# Shaping a minibinder for yeast nitroreductase FRM2

The target is FRM2, a nitroreductase from *Saccharomyces cerevisiae*, and the binder is a helical miniprotein of 63 residues.

Target sequence: MSPTGNYLNAITNRRTIYNLKPELPQGVGLDDVKRTVHVILKNTPTAFNSQVNRAVIIVGDTHKRIWDAVASAMPTAEAKKRPESCRDEAYGSVIFFTDEGPTEKLQRDFPALAAAFPTCAAHTTGAVQIQSWTALELLGLGANLQHYNDYVKSALPQDVPIAWTVQSQLVFGVPTALPEEKTFINNVINVYH

Starting binder: GQRFTRATREEAKAVLREEGFTEGTDMFNQLLSLAQFFYSMSDTATVREVVEALAELARQGWV

Predicted structure:
């Protein structure tokens, strides 16, 4: 298979996987997950090389404590189900952030451009998240992307900088079930000469 | 947001020439494209303000 074919297969095979067990695949360590995410953070483009992307990886007691705090903040038993599944059935989570410091410095230094920098940050964190998700699934993990951002922010370890805005949580573990069949809208790409 | 019109584009080109960029070069075309993007995102910035900021970023090696 060509290098492009391998890449397209990876995108095609990546699915949201909710059914997890709290393990890593045979031959995969936490350092492999960390190294993978680090390469993606370093090499994903940022506006004017601002390098705004940040991540932490939570596992073990920290993972359980944070997701327990999220579940405890939910108003009903139904609303608690997803955070409790993250707490009990996943191995860990990658928490993605954008660092507000570099964005604010650009806005101060270049006020005429200021309105666009938040959009630039939104584009790059989306790119980091989808690349990391795809790469972790290629390692044999299943993953799902969560947005309990305010609740997670309130429960972070104290040494995580305040200027880091929580963007999402990529929850991962060993998959225990296949995802349901997906349906597609065939939106045509037109080519103009 | 603000509209990037033909008149706005010609003003941006004039400011780019004042800043020392040569029309027809890849850098000039990139800066003009960025000027459209950043100007359109602002409610209040002038074309000159946008282009001058982009020129400074280019001189710093970030474009």
């Amino acid at each position: 298979m060509s290098p492009t074919g391998n890449y397209l297969n990876a995108i095609t095979n990546r699915r949201t996987i909710y059914n997890l067990k709290p393990e890593l695949p045979q031959g995969v360590g936490l350092d492999d997950v960390k190294r993978t995410v680090h390469v993606i953070l370093k090499n994903t483009p940022t506006a004017f090389n601002s390098q705004v992307n940040r991540a932490v990886i939570i596992v073990g007691d920290t993972h359980k404590r944070i997701w327990d705090a999220v579940a405890s903040a939910m108003p009903t038993a139904e609303a608690k189900k997803r955070p409790e599944s993250c707490r009990d059935e996943a191995y860990g989570s990658v928490i993605f952030f954008t660092d507000e410091g570099p964005t604010e410095k650009l806005q101060r230094d270049f006020p005429a451009l200021a309105a666009a920098f938040p959009t630039c940050a939104a584009h790059t964190t989306g790119a980091v998240q989808i690349q990391s998700w795809t790469a972790l699934e290629l390692l044999g993990l299943g993953a799902n992307l969560q947005h309990y951002n305010d609740y997670v922010k309130s429960a972070l370890p104290q040494d995580v900088p305040i200027a880091w805005t929580v963007q999402s949580q990529l929850v991962f573990g060993v998959p225990t079930a296949l995802p349901e069949e997906k349906t597609f809208i065939n939106n045509v790409i037109n080519v103009y000469h | 947001g603000q509209r990037f019109t033909r008149a706005t584009r010609e003003e941006a080109k004039a400011v780019l020439r004042e800043e020392g960029f040569t029309e027809g070069t890849d850098m000039f075309n990139q800066l003009l494209s960025l000027a459209q993007f950043f100007y359109s995102m602002s409610d209040t910035a002038t074309v000159r303000e946008v282009v001058e900021a982009l020129a400074e970023l280019a001189r710093q090696g970030w474009v």

The site on FRM2 is a largely helical stretch from Leu106 to Cys120, with Phe110 in a loop within it and Phe48 on a separate loop. All structures and binding outcomes here come from computation, and none has been measured. Each variant is made from, and compared with, the best design so far, called the incumbent.

## Ala53→Met

What happens when Ala53, in the binder's third helix, becomes methionine? Predicted binding is reduced. Neither design can be placed reliably on the target, so contacts cannot explain the difference. The starting binder remains the incumbent.

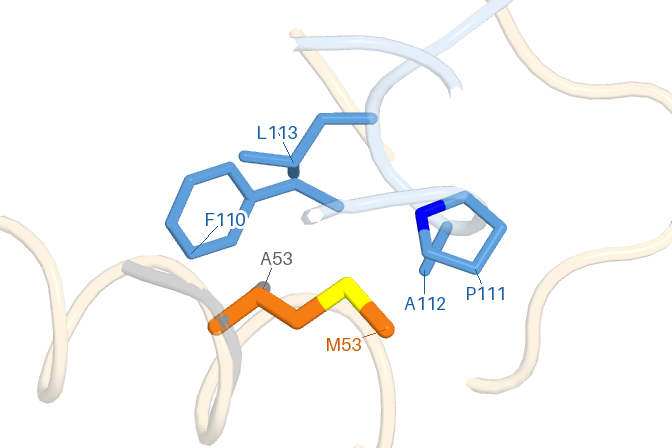
Ala53→Met, with the old side chain in gray, the new one in orange and target residues Phe110 to Leu113 in blue. Dashes in these pictures mark polar contacts in a single prediction; some don't hold up in repeat predictions, and the text doesn't count them.

## Ala53→Glu

How does glutamate fare in the same place? It is predicted to strengthen binding slightly. The binder now takes a defined position, with Glu53 resting against target Phe110, Pro111, Ala112 and Leu113 and hydrogen bonding to the backbone of the last two.

Those two sit at the start of a helix, where backbone NH groups lack their usual partners. A carboxylate can accept their hydrogen bonds, which probably explains why it suits this spot better than alanine or methionine. Glu53 is carried forward.

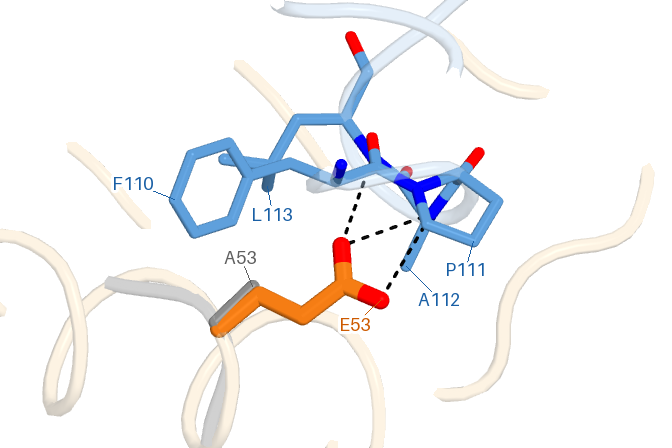
Ala53→Glu beside target Phe110, Pro111, Ala112 and Leu113.

## Phe38→Met and Glu53→Tyr

What if methionine replaces Phe38 in the binder's second helix while tyrosine replaces Glu53? This variant is predicted to bind worse, and its placement becomes uncertain. In the incumbent, Phe38 nestles among target Phe48, Leu113, Ala116 and Phe117, while Glu53 holds the target backbone. Losing either the ring or the carboxylate could be responsible. Neither change is kept.

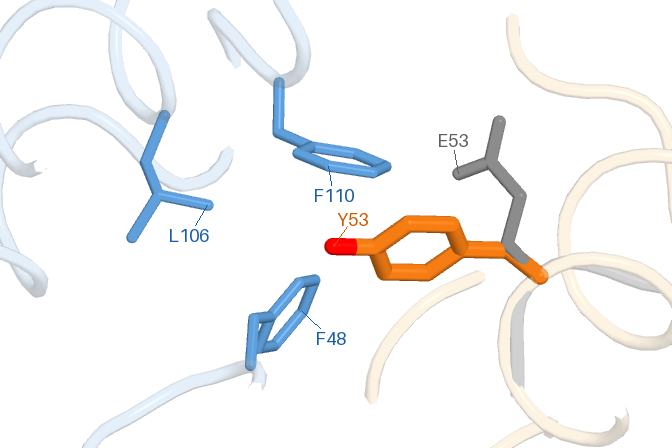
Glu53→Tyr, with the old binder laid onto the new pose, near target Phe48, Leu106 and Phe110.

## Glu56→Val and Trp62→Arg

What comes of valine at binder position 56 together with arginine at 62? Predicted binding is improved. Val56 lies against target Phe110, as the glutamate did. Trp62 leaned on target Phe48 and Asn49, whereas Arg62 only grazes Phe48, Leu106 and Phe110. Elsewhere, binder Leu54 gains contact with target Phe48, and binder Val50 loses target Ala112.

A nonpolar valine plausibly suits the Phe110 ring better than an acid does, though the two changes cannot be credited separately. Both join the incumbent.

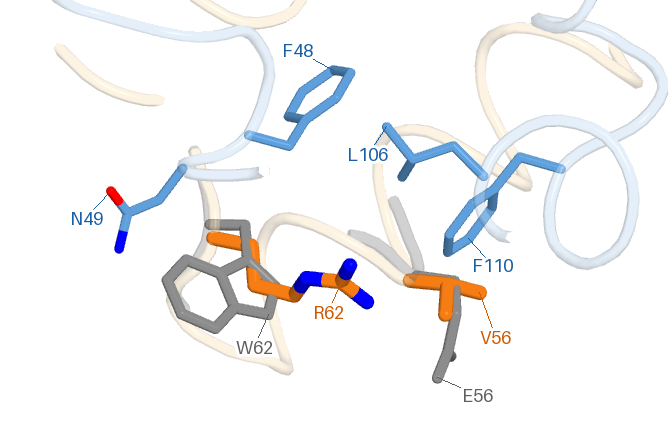
Trp62→Arg and Glu56→Val with target Phe48, Asn49, Leu106 and Phe110.

## Asp43→Lys and Ala55→Val

Does it matter if the binder's loop residue Asp43 becomes lysine and its helical Ala55 becomes valine? The pair is predicted to strengthen binding slightly. Neither position touches the target consistently, before or after, and binder Leu54 and Val63 both lose contact with target Phe48. The contacts leave this small gain unexplained. Both changes are kept.

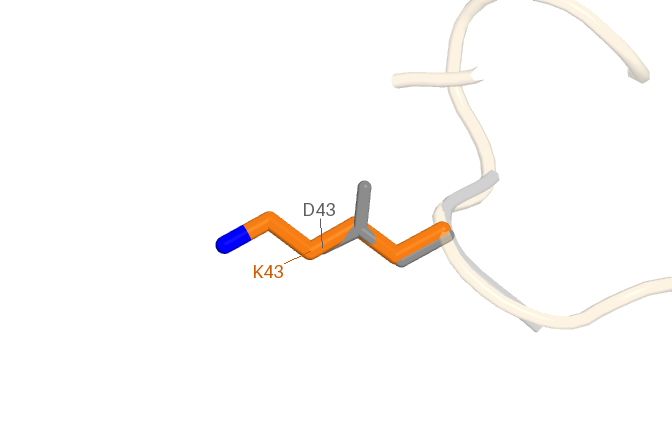
Asp43→Lys, with no target residue close enough to draw.

## Ser42→Val and Glu53→Val

Suppose binder Ser42 and Glu53 both become valine: what follows? Predicted binding is sharply reduced, and no dependable placement remains. Ser42 only brushed target Ala112 and Ala115, while Glu53 made hydrogen bonds that a valine side chain cannot. That makes position 53 the likelier cause, although this variant does not isolate it. The incumbent stands.

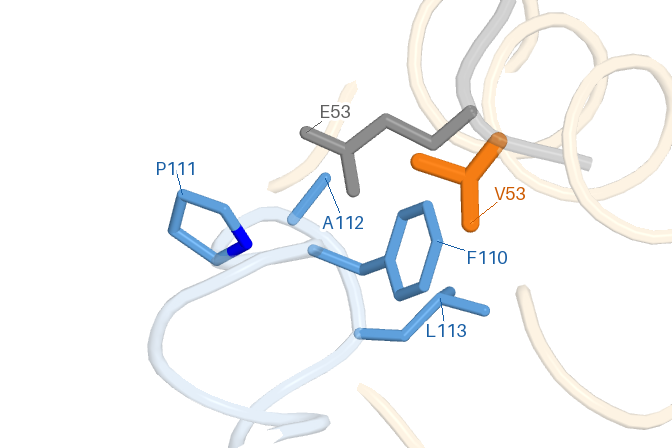
Glu53→Val alongside target Phe110, Pro111, Ala112 and Leu113.

## Phe38→Val and Met41→Ile

How does the binder's second helix take to valine at 38 and isoleucine at 41? The variant is predicted to bind worse. Val38 still meets target Leu113 and Ala116 but no longer reaches Phe48 or Phe117. Ile41 keeps methionine's contacts with target Ala116 and Thr119 and adds Ala115. Binder Leu54 and Arg62 settle against target Phe48, the arginine also hydrogen bonding to its backbone.

These additions apparently fail to make up for the lost aromatic contacts, and two β-branched residues may also destabilize the helix. Both changes are dropped.

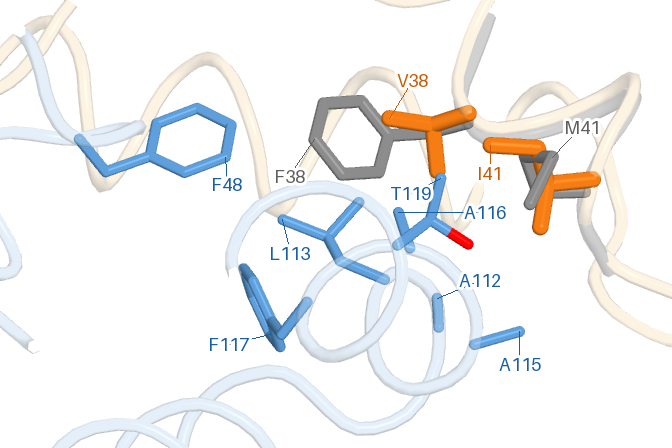
Phe38→Val and Met41→Ile among target residues including Phe48, Leu113, Ala116, Phe117 and Thr119.

## Glu19→Lys

What does swapping Glu19 for lysine do in the binder's first helix? Predicted binding is slightly improved. Neither side chain has a lasting contact with FRM2, although binder Phe37 now meets target Ala116. A small shift in position or a longer-range charge effect is possible, but the contacts establish neither. Lys19 is carried forward.

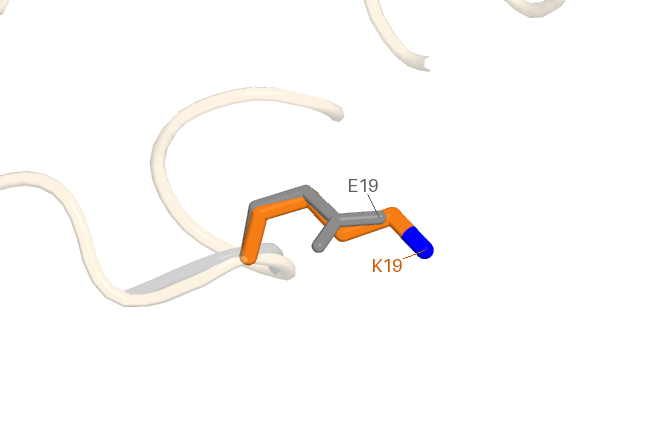
Glu19→Lys, with no target residue within drawing distance.

## Met41→Glu

And if binder Met41 becomes glutamate? Predicted binding is essentially unchanged. Methionine lay against target Ala116 and Thr119; glutamate keeps the first contact and hydrogen bonds to Thr119. The new bond may roughly repay the cost of drawing a charged group partly out of water. The incumbent keeps Met41.

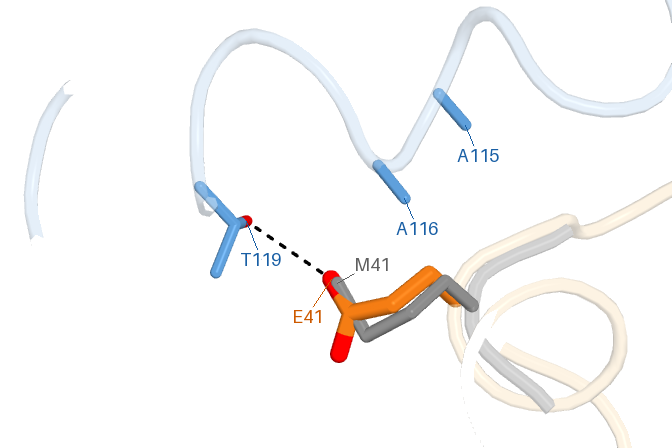
Met41→Glu next to target Ala115, Ala116 and Thr119.

## Thr8→Asn and Asp26→Arg

What is the effect of asparagine at 8 and arginine at 26, in the binder's first and second helices? Together they are predicted to strengthen binding. Neither position engages the target steadily in either design, so contacts offer no explanation. The binder again becomes more positive, which may matter, but neither change is tested alone. Both enter the incumbent.

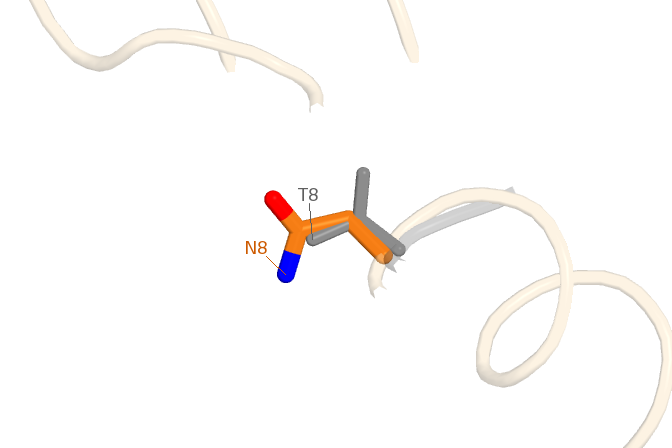
Thr8→Asn, with no target residue near enough to show.

## Phe38→Leu and Glu53→Trp

How does the binder respond to leucine at 38 with tryptophan at 53? It is predicted to bind far worse, and its position on FRM2 becomes unclear. Leucine has no ring to offer target Phe48 and Phe117, and bulky tryptophan cannot accept the backbone hydrogen bonds from target Ala112 and Leu113. Both losses may contribute, and neither change is retained.

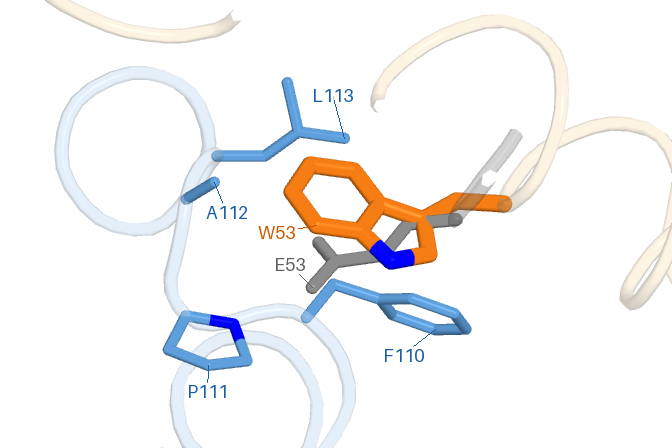
Glu53→Trp with target Phe110, Pro111, Ala112 and Leu113.

## Val56→Arg

What does arginine bring in place of binder Val56? It is predicted to weaken binding. Arg56 keeps the contact with target Phe110 and even adds a hydrogen bond to the backbone of target Asp109. Holding a long, charged side chain beside the ring may cost more than that bond returns, so an extra hydrogen bond need not be a net gain. Val56 stays.

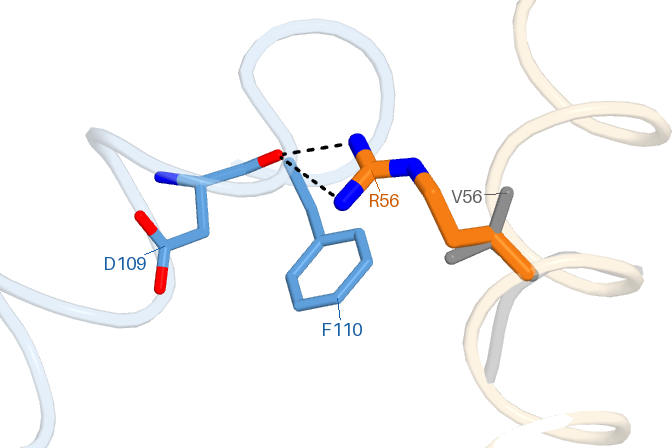
Val56→Arg beside target Asp109 and Phe110.

## Leu57→Ile

What happens when binder Leu57 becomes its isomer, isoleucine? Predicted binding is about the same. Both side chains sit against target Phe48 and Phe110, suggesting that either nonpolar shape fits. Binder Arg62 gains a hydrogen bond to the backbone of target Phe48, without evident benefit. The incumbent retains Leu57.

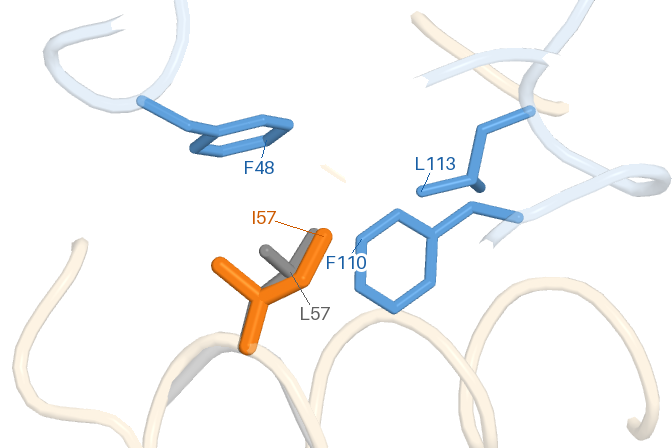
Leu57→Ile near target Phe48, Phe110 and Leu113.

## Glu53→Phe and Gln60→Ile

What about phenylalanine at 53 and isoleucine at 60, both in the binder's third helix? Predicted binding is greatly reduced, with no trustworthy placement. Gln60 made only glancing contact with target Phe110, so losing Glu53 and its bonds to the target backbone is the more probable cause, though Ile60 may share the blame. The incumbent is left as it is.

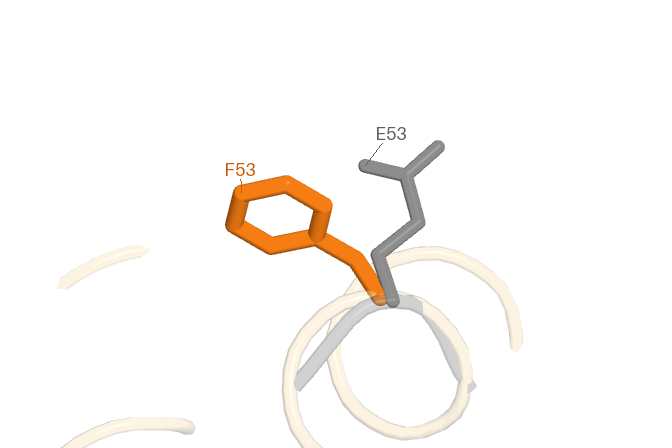
Glu53→Phe, with the old binder laid onto the new pose and no target residue close enough to draw.

## The resulting design

The best design overall carries Thr8→Asn, Glu19→Lys, Asp26→Arg, Asp43→Lys, Ala53→Glu, Ala55→Val, Glu56→Val and Trp62→Arg. It is predicted to bind far better than the starting binder, with moderate confidence in the modelled interface.

Its sequence: GQRFTRANREEAKAVLREKGFTEGTRMFNQLLSLAQFFYSMSKTATVREVVEELVVLARQGRV

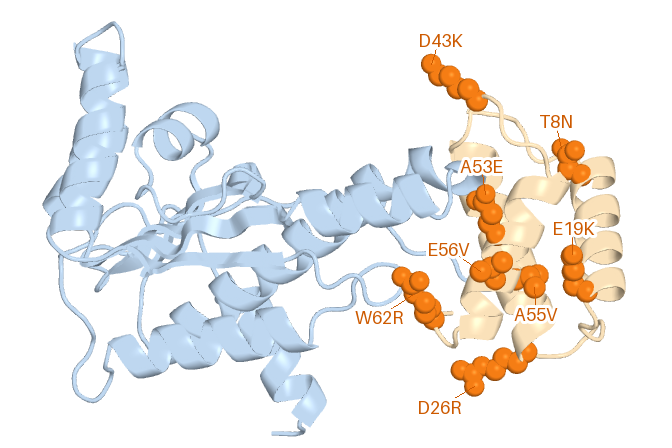
The whole complex, with the target pale blue, the binder pale orange and side chains that differ from the start as orange spheres.

## What FRM2 wants from a binder

The predictions favor glutamate at binder position 53, hydrogen bonded to the backbone of target Ala112 and Leu113. Around it they favor nonpolar side chains: a compact valine at 56 against target Phe110, leucine or isoleucine at 57 against Phe48 and Phe110, and probably phenylalanine at 38, spanning Phe48, Leu113, Ala116 and Phe117. Position 41 accepts methionine or glutamate beside target Thr119. Binder Phe37 and Ala45 cover target Ala116 and Ala112 respectively, while binder Val50 and Leu54 meet target Leu113.

Away from the interface, variants that trade acidic residues for basic ones are predicted to bind better, sometimes only slightly, for reasons the contacts do not reveal. The predictions argue against arginine at 56, against nonpolar or aromatic residues at 53, and against smaller side chains at 38, bearing in mind that Glu53 and Phe38 are only ever replaced alongside a second change.